# Nanobody design against an LprI-like protein

The target was a lysozyme inhibitor LprI-like N-terminal domain-containing protein from Pseudomonadota, possibly represented by just one domain. The binder was a 118-residue nanobody.

Target sequence: MKFRHLLAVLLIVPPLAHATSFDCKKASTFVEKAICANPLLGKLDDALTDNYKGMLATDLGDGGTSLKKEQRAWLAQRNKCTTEKCLIDLYRKRVDDVCDAPVVTGIHAACVQSSDIN

Starting nanobody: EVQLVESGGGLVQAGGSLRLSCAASGSISSIYASRWYRQAPGKQRELVASISSSGSINYVDSVKGRFTISRDNAENTLYLQMNSLKPEDTAVYYCWDYMFGPGRGFYWGQGTQVTVSS

Folding the sequences together gives this model.
């Protein structure tokens, strides 16, 4: 029997593959409901979260300050989507773009590419 | 939990062939993507080949036509067939998986040494 693990932060991260950034039981907006209901969006949210955390674990030169600021701005942009196509396009672009952040020691972390997620 | 173990490395003369294997064990969920990376002495780790869950395959230009990536999903084993080996292929080769579901995350093998003598 597997136990669900819920991470309760401002970006809520449920243990189910439906949404990593928030609790789907409390989904109320179009954006939140779409992410929880669409398996592809759930997978993209997982991938973005994993790429973002992987990049924060590298040596970014500024302690991750710019990347964190970019992510907050991206979340605000995501929350303005009114269609699933908007969400999918934003997520696919961000999954890839988060790994372009400059690193001191070279390696672009071994990030998953949005084209790997279907 | 999940472990990736490479095998098949060794010493080979230029023009020879090697087949690398990467066996995944433990609580394996669905795999989004699998890759081979390599790191030569004094160099950064670089992507060699990738295969997605949908079967999309990519190679770095320096190995196209010589290396073949494949995956046996029933045995959870990733392969790299390396033909026409060159001294420039000398490196530690690492496998990498990105998984979703309960064991979601990035996994690396320990590496296997490939040495190509001239």
């Amino acid at each position: 029997m597997k136990f669900r693990h819920l991470l309760a932060v401002l970006l809520i991260v449920p243990p189910l593959a439906h949404a990593t950034s928030f609790d789907c039981k409390k989904a109320s907006t179009f954006v939140e409901k779409a992410i929880c209901a669409n398996p592809l969006l759930g997978k993209l949210d997982d991938a973005l979260t994993d790429n973002y955390k992987g990049m924060l674990a590298t040596d970014l030169g500024d302690g991750g300050t710019s990347l964190k600021k970019e992510q907050r701005a991206w979340l605000a942009q995501r929350n303005k989507c009114t269609t699933e196509k908007c969400l999918i396009d934003l997520y696919r672009k961000r999954v890839d773009d988060v790994c372009d952040a400059p690193v001191v020691t070279g390696i672009h972390a071994a990030c998953v590419q949005s084209s790997d997620i279907n | 939990e999940v472990q990736l173990v490479e095998s098949g490395g060794g010493l080979v003369q230029a023009g020879g062939s090697l087949r690398l294997s990467c066996a995944a064990s433990g609580s394996i969920s669905s795999i989004y993507a699998s890759r081979w990376y390599r790191q030569a002495p004094g160099k950064q780790r670089e992507l060699v080949a990738s295969i997605s869950s949908s079967g999309s395959i990519n190679y770095v230009d320096s190995v196209k036509g010589r290396f073949t990536i494949s995956r046996d999903n029933a045995e959870n084993t990733l392969y790299l067939q390396m033909n026409s080996l060159k001294p420039e292929d000398t490196a530690v080769y690492y496998c990498w998986d990105y998984m979703f579901g309960p064991g979601r995350g990035f996994y690396w093998g320990q590496g296997t040494q490939v040495t190509v003598s001239s």

The site combined target helix residues D46, A47, D50, N51 and D116 with loop residues including T20 and the stretch from T105 to Q113. Numbering ran sequentially along each chain, without an antibody scheme, and every change was made in the binder. All structures and outcomes were computed predictions, and none was measured.

## Mutant 1: P102S and F106G

In the starting design's CDR3, P102 had no stable contact, while F106 lay against target D50, C111 and V112. Once both changes were adopted, the binder was predicted to bind more loosely. The pose shifted, S102 formed a backbone hydrogen bond with target D50, and G106 only grazed A110. Losing the ring may have cost more than the new bond returned, although the changes were not separated. The starting design remained the current lead.

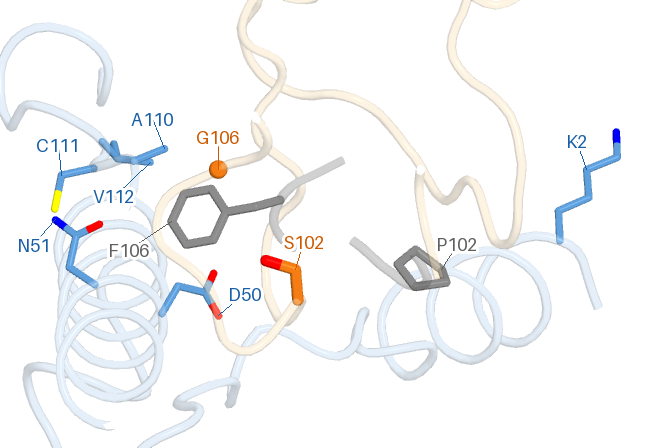
F106G and P102S with target D50, N51, A110, C111 and V112; old side chains are gray, new ones orange and target residues blue. The close-ups each come from a single predicted structure, whose polar contacts are dashed; the discussion ignores those that don't recur across predictions.

## Mutant 2: Y98R

Y98, in CDR3, hydrogen-bonded to target D50 and packed against both D50 and V112. Taken on its own, Y98R appeared to disfavor predicted binding strongly, and it was dropped. No reliable pose emerged. Arginine can pair with aspartate, but probably could not reproduce the tyrosine ring's fit against V112.

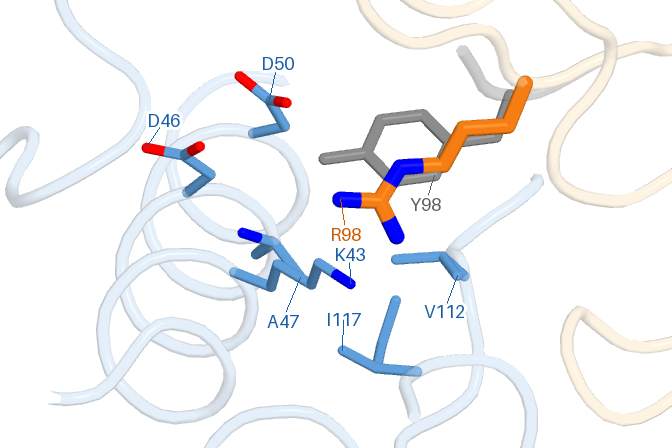
Y98R laid onto the earlier pose, with target D46, A47, D50 and V112.

## Mutant 3: S53P and S54N

In CDR2, S53 brushed target D116 and S54 brushed target N118. Under these changes, predicted affinity moved upward, and the mutant became the current lead. P53 packed against D116, while N54 made no lasting contact. Binder Y32 left target K43 for D116 and the N118 backbone, and F100 gained target D46, although R35 lost its salt bridge to D116. Proline may have supplied a compact surface and a stiffer loop, but neither change was tested alone.

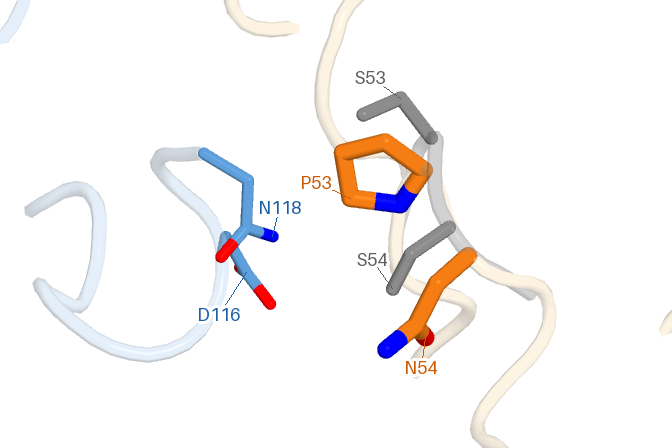
S53P and S54N with target D116 and N118.

## Mutant 4: R35Y and F100H

R35, in CDR1, hydrogen-bonded to the backbone of target C111, and F100, in CDR3, rested on target K43, D46 and I117. With this pair in place, modelled binding was much looser than for the current lead, which was kept. The complex could not be placed with confidence. Tyrosine may have missed the backbone bond, or the more polar histidine may have packed poorly against I117.

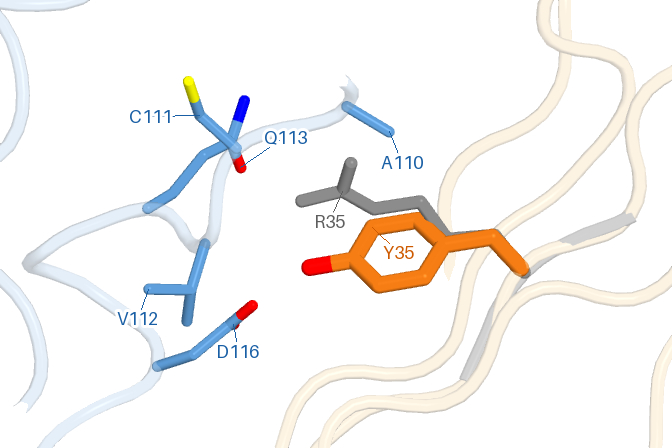
R35Y laid onto the earlier pose, with target A110, C111, V112 and D116.

## Mutant 5: Y98K and R104Q

Y98 bridged target D50 and V112. R104, also in CDR3, formed salt bridges with target D46 and D50 and a hydrogen bond with T20. Taken together, the changes appeared to disfavor predicted binding heavily and were discarded. The pose was uncertain. Glutamine cannot form salt bridges, and a positive charge at position 98 apparently did not make up for that and the missing ring.

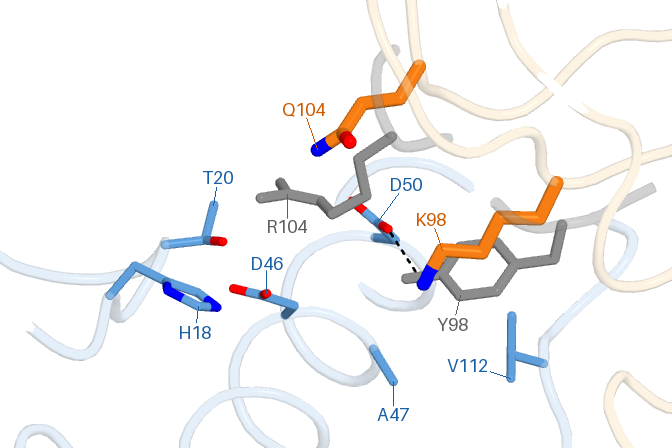
Y98K and R104Q with target T20, D46, D50 and V112.

## Mutant 6: A33K and P53A

A33, in CDR1, lightly touched target D116, against which P53 packed. Under this pair, computed affinity fell sharply, so the current lead stood. No dependable structure resulted. Lysine may have been too long for the space despite its complementary charge, and alanine may have given up proline's packing.

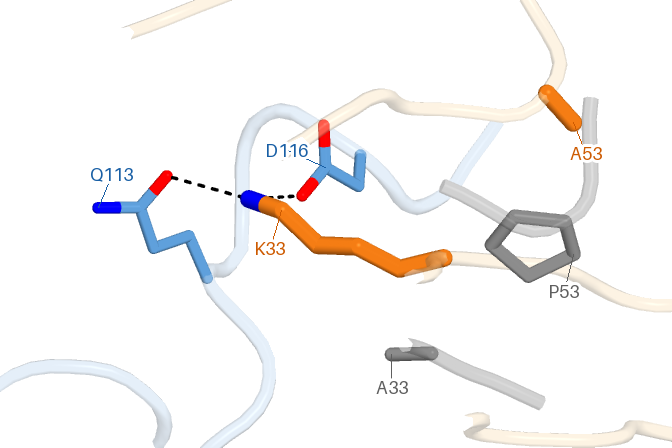
A33K and P53A with target Q113 and D116.

## Mutant 7: Y98L and F106M

Both CDR3 rings lay against target D50 and V112; Y98 also hydrogen-bonded to D50, and F106 reached N51 and C111. Once they were replaced, the binder was expected to hold the target far more loosely, and the mutant was set aside. It found no convincing pose. Leucine and methionine lack flat faces and a hydroxyl, so hydrophobicity alone seemed insufficient at one or both positions.

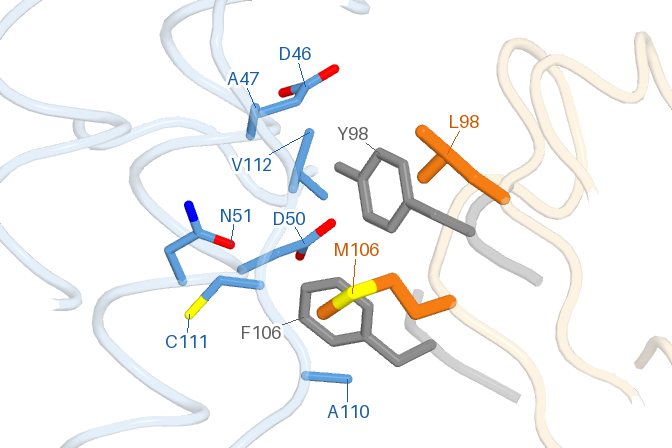
Y98L and F106M with target D50, N51, C111 and V112.

## Mutant 8: F100L

F100 contacted target K43, D46 and I117. By itself, F100L appeared highly unfavorable for predicted binding and was not retained. Its placement was unreliable. Since leucine is also nonpolar, the position probably depended on the reach or flat shape of phenylalanine.

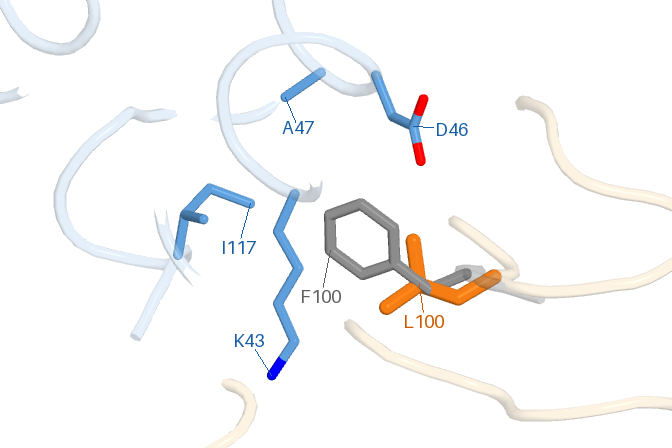
F100L with target K43, D46, A47 and I117.

## Mutant 9: Y32V and R35L

In CDR1, Y32 packed against target D116 and I117 and hydrogen-bonded to the N118 backbone, while R35 bonded to the C111 backbone. Under these changes, predicted affinity dropped steeply, leaving the current lead in place. No trustworthy pose was obtained. Neither new side chain can hydrogen-bond, which may have mattered, but the loss could not be assigned to either one.

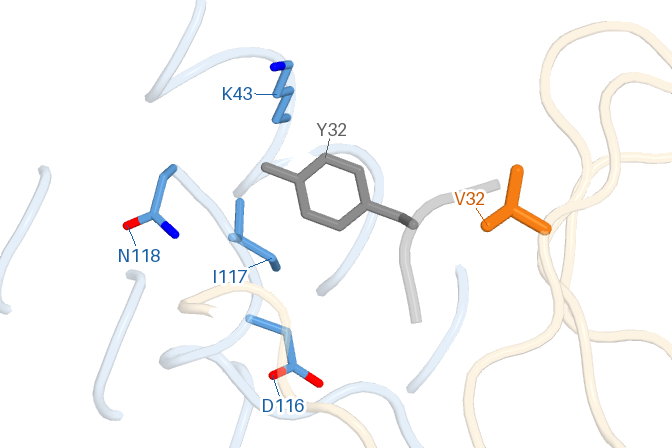
Y32V laid onto the earlier pose, with target K43, D116, I117 and N118.

## Mutant 10: R104F

R104 linked target T20, D46 and D50. With R104F adopted, modelled binding became far looser, and the change went no further. The binder's position was unresolved. Phenylalanine offers neither charge nor hydrogen-bond donors, so it probably left the acidic patch without a partner, consistent with the earlier mutant carrying glutamine here.

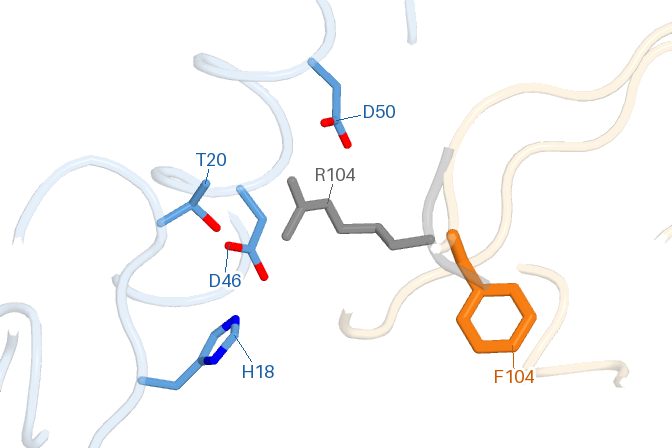
R104F laid onto the earlier pose, with target H18, T20, D46 and D50.

## Mutant 11: R35M and G105P

R35 bonded to the target C111 backbone, and binder G105, in CDR3, just reached target D50. As a pair, the changes appeared to disfavor predicted binding severely and were not kept. No pose was credible. Methionine has much of arginine's length but none of its side-chain donors, while proline may have distorted the loop between R104 and F106.

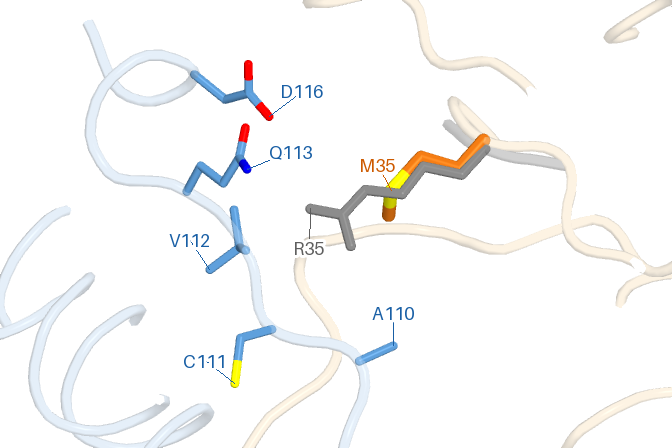
R35M laid onto the earlier pose, with target A110, C111, V112 and D116.

## Mutant 12: P53W and F106L

P53 sat against target D116, and F106 covered target D50, N51, C111 and V112. Under this combination, expected affinity moved far downward, and the current lead was unchanged. The predicted arrangement was doubtful. Tryptophan may have crowded D116, leucine may have covered too little surface, or both.

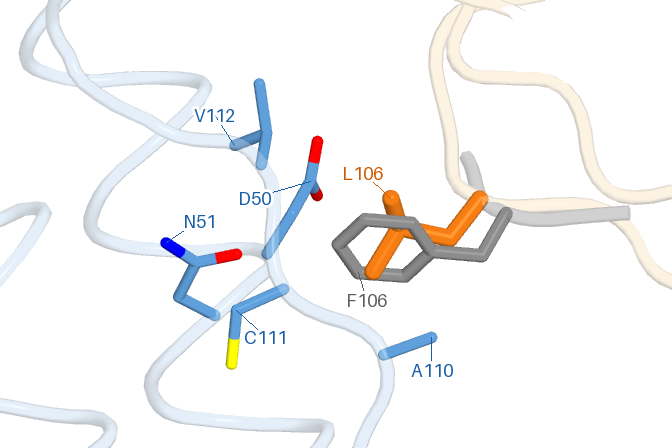
F106L with target D50, N51, A110, C111 and V112.

## Mutant 13: S52Y

S52, in CDR2, made only glancing contact with target D116. Once S52Y was introduced, the binder was predicted to bind much more weakly, so serine stayed. There was no dependable pose to inspect. The old contact explained little, but a large ring may simply not have fitted.

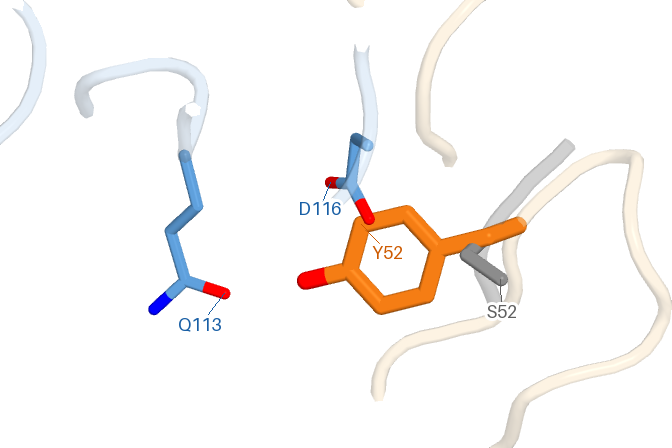
S52Y laid onto the earlier pose, with target Q113 and D116.

## Mutant 14: Y98R

This change returned in the background containing P53 and N54, where Y98 still engaged target D50 and V112. Taken alone, it again appeared to disfavor predicted binding strongly and was rejected. The pose remained uncertain. Arginine, lysine and leucine had each accompanied a large decline, suggesting a need for tyrosine's ring, its hydroxyl or both.

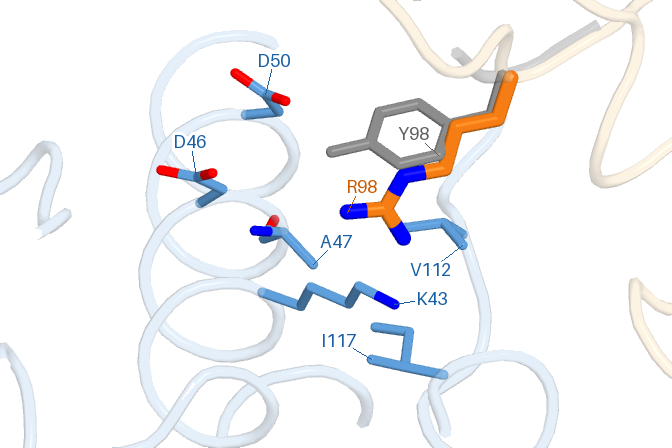
Y98R laid onto the earlier pose, with target D46, A47, D50 and V112.

## Mutant 15: Y32N

Y32 lay against target D116 and I117 and bonded to the N118 backbone. Under Y32N, computed affinity rose, and this mutant became the current lead. N32 had no persistent target contact, and binder F100 lost its packing against target K43 and D46. The contacts did not explain the gain. Tyrosine was evidently dispensable here, which suggested, without proving, that R35L had contributed to the decline in mutant 9.

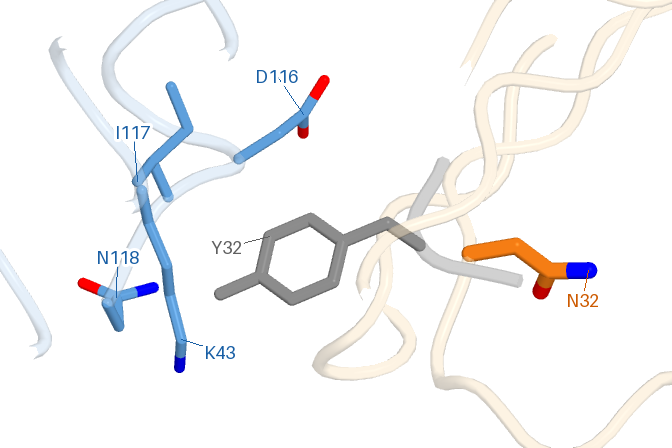
Y32N with target K43, D116, I117 and N118.

## Mutant 16: P53S and F106H

P53 packed against target D116, and F106 against target D50, C111 and V112. With both changes adopted, predicted binding was far looser, and the current lead was retained. S53 only skimmed D116 and N118. H106 packed against D50 and N51 and hydrogen-bonded to N51, but no longer covered C111 or V112. Binder W96, Y98 and F100 picked up packing contacts, while R104 lost its bond to target T20. The new contacts probably did not repay the packing lost at positions 53 and 106.

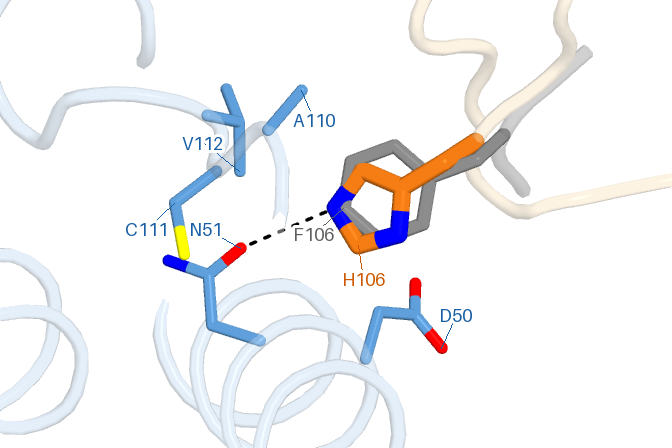
F106H with target D50, N51, A110, C111 and V112.

## What this target wants from a binder

The best design was mutant 15, carrying Y32N, S53P and S54N. It had a confidently modelled interface and was predicted to bind far better than the starting nanobody.

Final nanobody: EVQLVESGGGLVQAGGSLRLSCAASGSISSINASRWYRQAPGKQRELVASISPNGSINYVDSVKGRFTISRDNAENTLYLQMNSLKPEDTAVYYCWDYMFGPGRGFYWGQGTQVTVSS

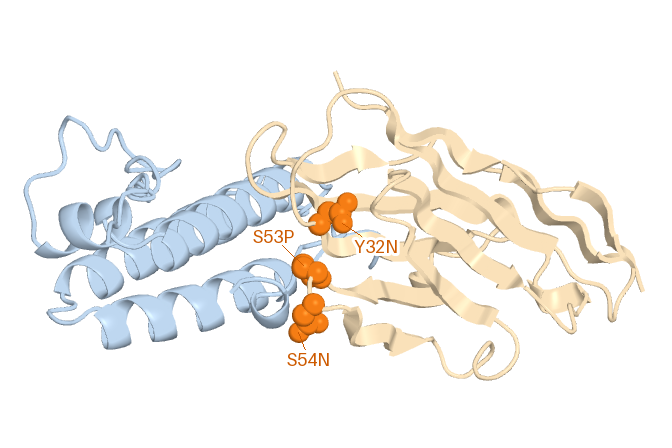
The final complex, with the target pale blue, the binder pale orange and side chains that differ from the start as orange spheres.

The predictions favored a CDR3 combining positive charge with aromatic packing: R104 against target D46, D50 and T20, Y98 across D50 and V112, and F100 against D116 and I117. Single changes supported each of these. Paired changes also pointed to keeping F106 over target C111 and V112, and R35 as a donor to the C111 backbone. Binder Y37, W96 and W108 packed against target A110, and Q44 bonded to the T105 backbone, but these were never varied.

Near target D116, the predictions favored compact side chains, namely A33, S52 and P53, with asparagine preferred to tyrosine at position 32. They argued against adding bulk there, replacing the contacting CDR3 rings with aliphatic or charged side chains, and removing the arginines at positions 35 and 104.